The target is an acyl carrier protein from Eubacteriales, or possibly one domain of it, and the binder is a nanobody. All structures and changes in binding described here come from computation, and none has been checked by measurement.

Target sequence: MMKTLRERVLQILQEVRHDVDFEKETKLIDDGILDSFDIIAVVSELNENFEIEITADELEPENFNTLDAVVELVESLQ

Starting nanobody: QVQLQESGGGLVQAGGSLRLSCTASGRTSSIVFMGWFRQAPGKEREFVATVIWGLGITDYADSVKGRFTISRDNAKNTVYLQMNSLKPEDTAVYYCAADSEGPSGRAEDWEYWGQGTQVTVSS

This is the structural model for those sequences.
């Protein structure tokens, strides 16, 4: 079965943090839900899985506060 | 290349405070992390604090939590280390560091280093 982009991104986020409900959270960065190690792991997995390059320019709260924001970021870099 | 310049070190009595600054220049757009390490005489360089530049997420060594605060001023390409409740064991050369990919807590993983600034805490 083919997974959507959103489903693939969700799976990556869940592999990094099993305890977080990424479909509900809207302040992953602003509320400190993801720590520095989480961000490093997420960026690394996204770059590898989607063959993209998330750089310092993309590391802004608006790109990472929600699942949908992360999906939009990945889509924009493909 | 990125160049890092520390300032703000000096001599202070136990219980006192100091604020260190580190200004980055050069090709700073690739920097994701900035932070501080320190090295006491006869010891290896140890992690103190880091911040993810664009996100503001901070992390600290256990030995400094609650006493030290790292902060940034993006307009000045500068990070600060506010050191409160200083103890003689905080005496060290403090180094600013920067990296483009991601820290471990290990000094050898960081790409760019300042020259260091001495902090001496007398009892």

Residues are numbered sequentially along each chain, not by an antibody scheme. The site on the target takes in the helical residues Ser36, Phe37, Ile39, Ile40, Val43, Ser44, Ala56, Asp57, Pro61 and Phe64, and the loop residues Ile29, Leu34, Asp35, Leu59 and Glu60. Each mutant is compared with the parent sequence, the best design up to that point. The first parent is the starting nanobody, which cannot be placed on the target with confidence.

## Mutant 1: Leu55→Glu

Binder Leu55, in CDR2, has no assignable contacts in the unplaced parent. Leu55→Glu likely makes a poorer binder than the parent sequence. The mutant has no reliable pose either, so contacts offer no explanation, though an added negative charge may be unwelcome on so acidic a target.

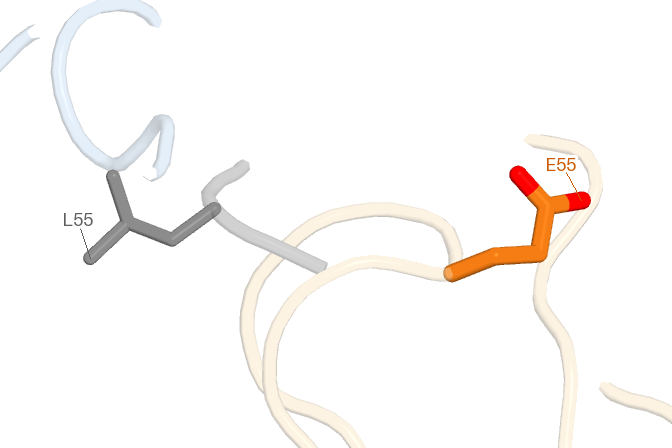
Leu55→Glu with the old binder laid onto the new pose, the old side chain gray and the new one orange; target residues, blue in these close-ups, are too distant to be drawn. In every panel, a dashed line is a polar contact in that particular model; the description keeps to bonds found in a majority of the models.

## Mutant 2: Asp59→Tyr

Binder Asp59, also in CDR2, likewise has no known partner. When Asp59→Tyr is introduced into the parent sequence, predicted binding declines. The placement stays uncertain, leaving no structural account of why an aromatic ring fares worse than the small acid.

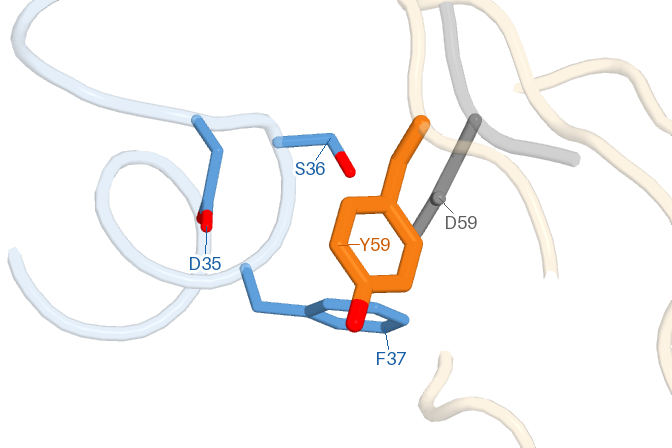
Asp59→Tyr with target Asp35, Ser36 and Phe37.

## Mutant 3: Pro103→Val

Binder Pro103 lies in CDR3, its contacts undefined. Pro103→Val is predicted to be an affinity-neutral change. Valine lifts proline's constraint on the backbone, but no dependable pose emerges, and the parent stays as it is.

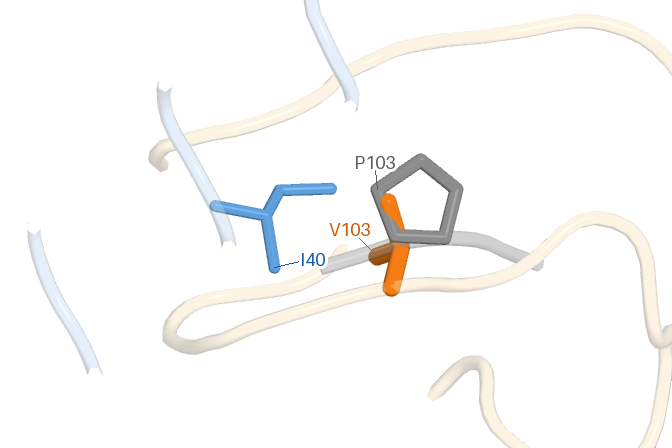
Pro103→Val with target Ile40.

## Mutant 4: Gly102→Leu

Binder Gly102, in CDR3, has no side chain and no established contacts. With Gly102→Leu, the nanobody is likely a better binder than the parent sequence. A credible pose now appears, with Leu102 resting against target Val43 and Leu59. The aliphatic side chain probably gives the loop a hydrophobic anchor that glycine cannot supply. This mutant becomes the parent.

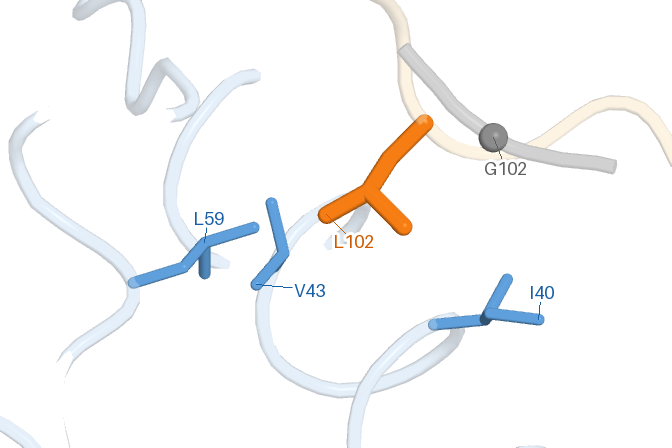
Gly102→Leu with target Ile40, Val43 and Leu59, the old binder laid onto the new pose.

## Mutant 5: Asp59→Phe

In the new parent, binder Asp59 lies against target Phe37. Introducing Asp59→Phe causes a steep decline in predicted binding. The complex no longer has a well-defined arrangement. Pairing two aromatic rings can look attractive, but there may be too little room for a ring here, which would also fit the earlier tyrosine result.

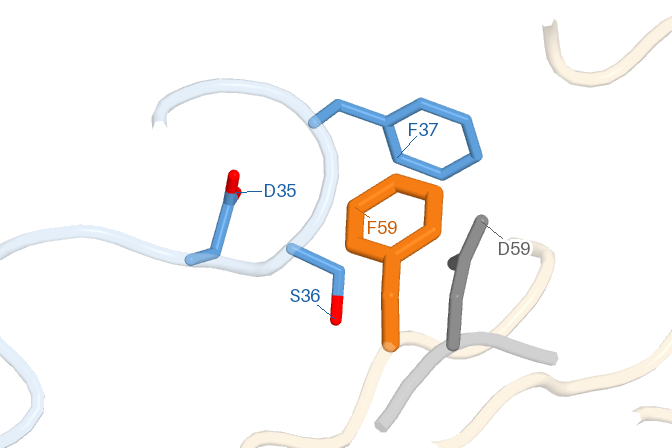
Asp59→Phe with target Asp35, Ser36 and Phe37.

## Mutant 6: Ile52→Val

Binder Ile52, in CDR2, contacts target Ser36 and Ile39. In the modeled complex, Ile52→Val is an affinity-reducing change. Valine keeps Ser36 but no longer reaches Ile39. The extra carbon of isoleucine appears to bridge the gap to that hydrophobic side chain on the helix.

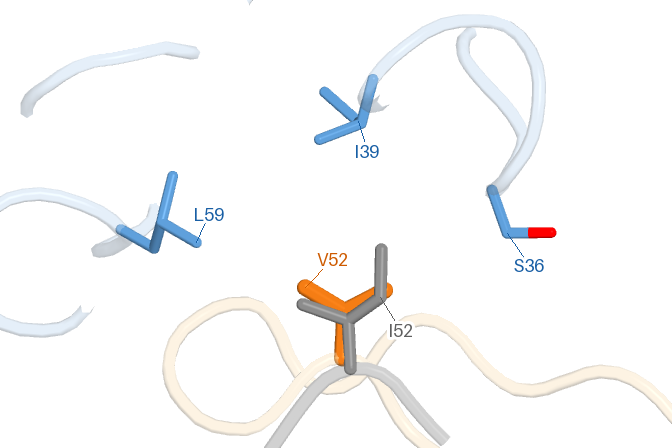
Ile52→Val with target Ser36, Ile39 and Leu59.

## Mutant 7: Asp59→Tyr

Asp59→Tyr is now made in the Leu102 parent, where binder Asp59 meets target Phe37. The result is likely a much poorer binder than the parent sequence. As with phenylalanine, the pose becomes unreliable. The ring's hydroxyl offers no rescue, suggesting that the trouble is aromatic bulk, loss of the carboxylate, or both.

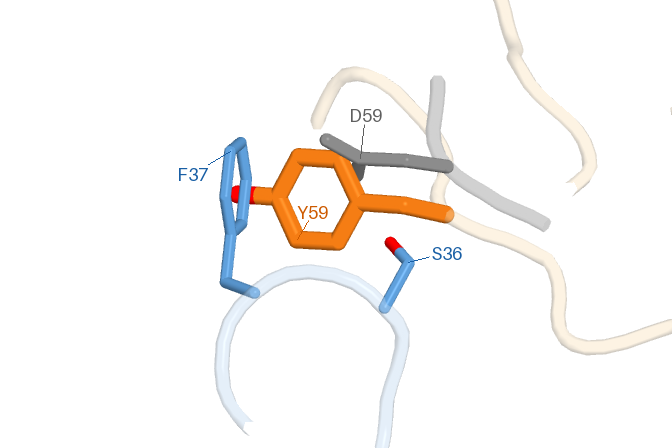
Asp59→Tyr with target Ser36 and Phe37.

## Mutant 8: Pro103→Val

Binder Pro103, which now follows Leu102, only grazes target Ile40. When Pro103→Val enters this parent, predicted binding improves. Val103 makes no lasting contact with the target, so direct packing does not explain the gain. Removing proline may let the loop seat Leu102 more comfortably, which would fit the neutral result when position 102 was glycine. The mutation is carried forward.

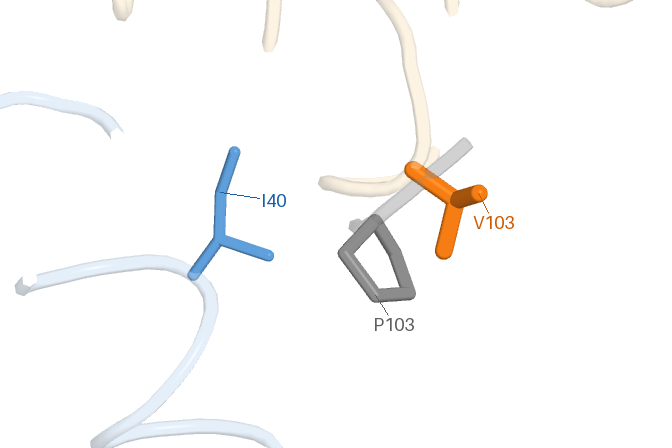
Pro103→Val with target Ile40.

## Mutant 9: Gly105→Ala

Binder Gly105, further along CDR3, has no persistent partner on the target. Gly105→Ala is computed to reduce affinity. Alanine also stays out of contact, so the interface shows no cause. The loop may need a backbone conformation that glycine adopts more easily.

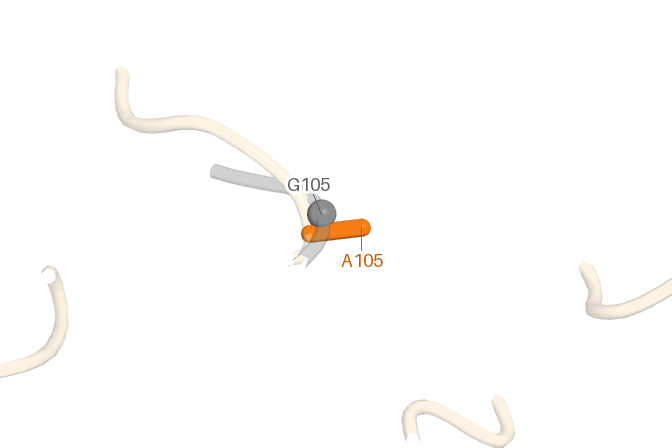
Gly105→Ala, with no target residue near enough to be drawn.

## Mutant 10: Gly54→Ile

Binder Gly54, in CDR2, brushes target Leu59, Glu60 and Pro61. Gly54→Ile likely yields a far poorer binder than the parent sequence. The nanobody can no longer be confidently placed. What looks like an opening for a hydrophobic side chain may be a close backbone approach with no space to spare, or a turn that depends on glycine.

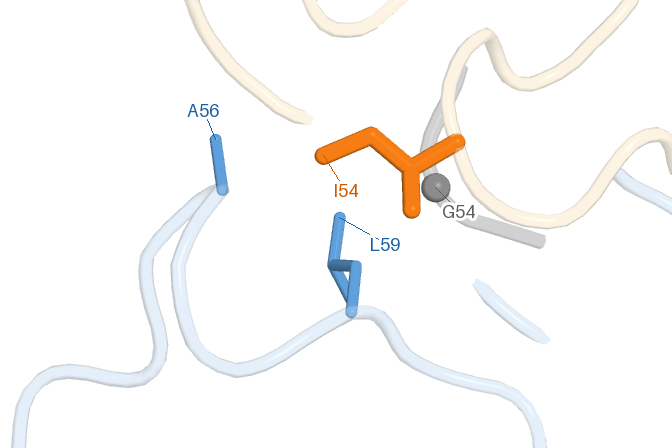
Gly54→Ile with target Ala56 and Leu59.

## Mutant 11: Val32→Ala

Binder Val32, in CDR1, sits against target Ala56 and Leu59. When Val32→Ala is introduced, predicted binding holds steady. Alanine retains Ala56 and gives up Leu59, suggesting that valine's contact with that leucine contributes little. The parent keeps Val32.

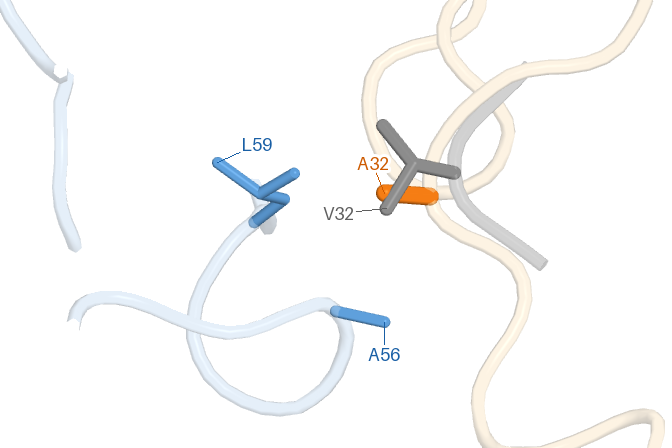
Val32→Ala with target Ala56 and Leu59.

## Mutant 12: Val32→Ile

Val32→Ile lengthens the same binder side chain, again starting from contacts with target Ala56 and Leu59. For the complex, this is predicted to be an affinity-enhancing change. Ile32 keeps both partners, while binder Leu102 loses touch with target Leu59. Contacts alone do not explain the gain, but isoleucine may fill the space beside Leu59 more snugly than either valine or alanine. This mutant becomes the parent.

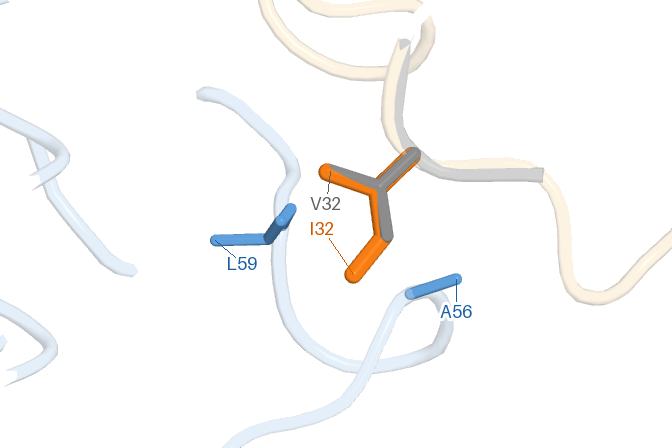
Val32→Ile with target Ala56 and Leu59.

## Mutant 13: Gly105→Ala

In the Ile32 parent, binder Gly105 still has no stable contact with the target. Gly105→Ala here likely gives a poorer binder than the parent sequence. Alanine again finds no partner. The same loss in two backgrounds supports the idea that this glycine matters for the shape of CDR3.

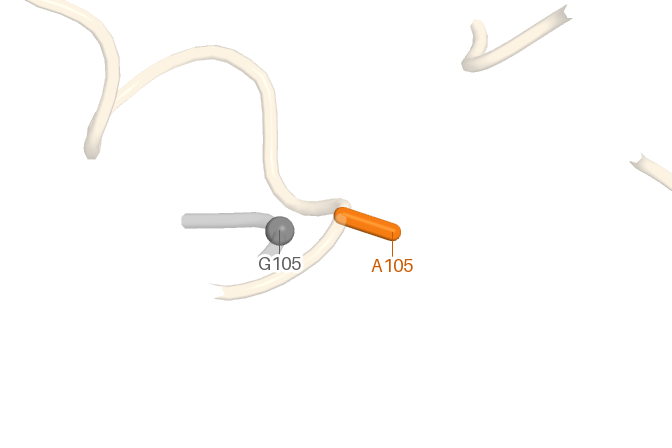
Gly105→Ala, with no target residue within drawing range.

## Mutant 14: Gly54→Tyr

Binder Gly54 still makes only light contact with target Leu59, Glu60 and Pro61. With Gly54→Tyr in the parent sequence, predicted binding falls sharply. No trustworthy pose remains. Both a branched aliphatic and an aromatic side chain now disrupt the model, pointing to a limit on space or backbone geometry, although small replacements are untested.

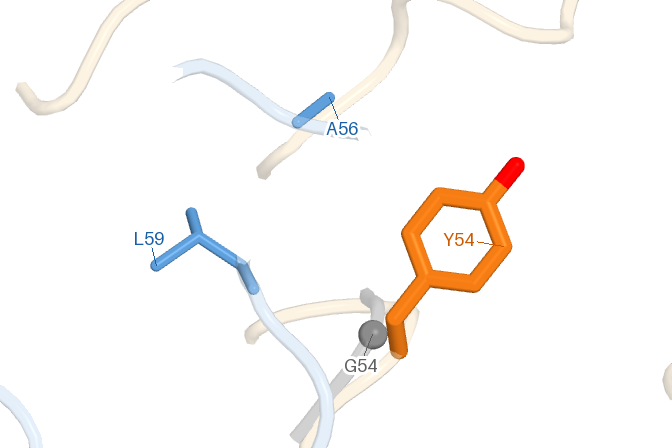
Gly54→Tyr with target Ala56 and Leu59.

## Mutant 15: Leu55→Trp

In the current parent, binder Leu55 nestles among target Ile29, Ile39, Leu59, Glu60 and Pro61. Leu55→Trp is predicted to be a strongly affinity-reducing change. The pose loses its definition. This largely hydrophobic pocket probably suits leucine in both size and character: tryptophan would crowd it, while the glutamate of mutant 1 would bring a charge in beside target Glu60.

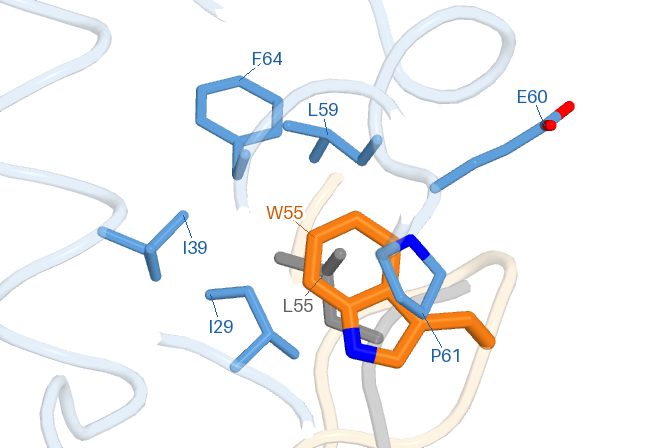
Leu55→Trp with target Ile29, Ile39, Leu59, Glu60, Pro61 and Phe64.

## Mutant 16: Leu102→Phe

Binder Leu102 now rests on target Ile40 and Val43. Leu102→Phe likely makes a poorer binder than the parent sequence. Phenylalanine keeps both partners and also reaches target Leu59, so wider contact does not by itself help. The rigid ring may fit the helix face less well, or intrude where binder Ile32 meets Leu59. Leucine seems to strike a balance between glycine and phenylalanine.

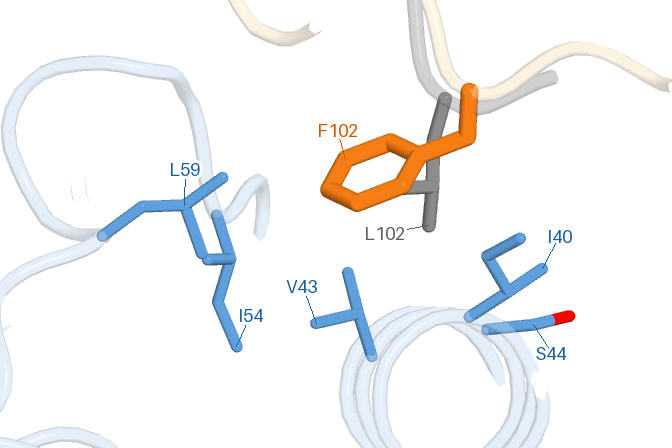
Leu102→Phe with target Ile40, Val43, Ser44, Ile54 and Leu59.

## The resulting design

The best design overall is mutant 12, carrying Val32→Ile/Gly102→Leu/Pro103→Val. It is predicted to bind far better than the starting nanobody, and its interface is modeled with moderate confidence.

Final nanobody: QVQLQESGGGLVQAGGSLRLSCTASGRTSSIIFMGWFRQAPGKEREFVATVIWGLGITDYADSVKGRFTISRDNAKNTVYLQMNSLKPEDTAVYYCAADSELVSGRAEDWEYWGQGTQVTVSS

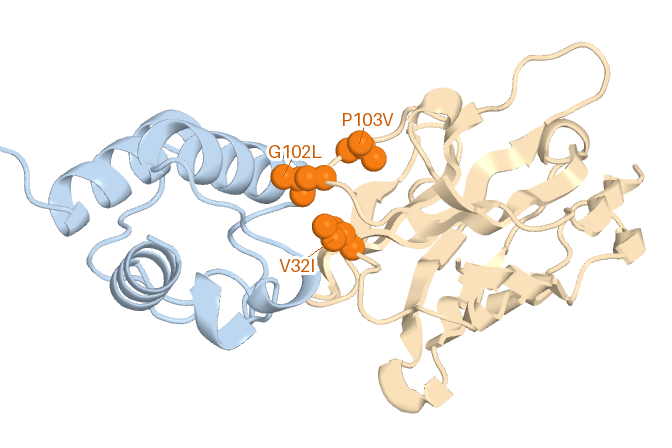
The whole final complex, with the target pale blue, the binder pale orange and the side chains that differ from the start as orange spheres.

## What this target wants from a binder

The predictions favor a mostly hydrophobic interface of medium-sized aliphatic side chains, drawn from all three CDRs. On the binder, Leu55 occupies the pocket formed by target Ile29, Ile39, Leu59, Glu60 and Pro61, and Leu102 covers target Ile40 and Val43. Isoleucine is preferred to valine at binder position 52, where it reaches target Ile39 as well as Ser36, and at position 32, against target Ala56 and Leu59. Binder Asp59, beside target Phe37, does better than either aromatic replacement. Binder Phe33 on target Ile40, and binder Ile57 on target Asp35, Ser36 and Ile39, complete the interface, though neither is varied here.

Residues with little or no contact also count, probably through loop shape. The predictions favor glycine at binder positions 54 and 105, and valine over proline at 103 with Leu102 in place. They argue against shortening Ile52, putting an acid at position 55, or adding bulk at 54. Above all, they disfavor new aromatic rings at binder positions 54, 55, 59 and 102, where each one tried lowers predicted binding.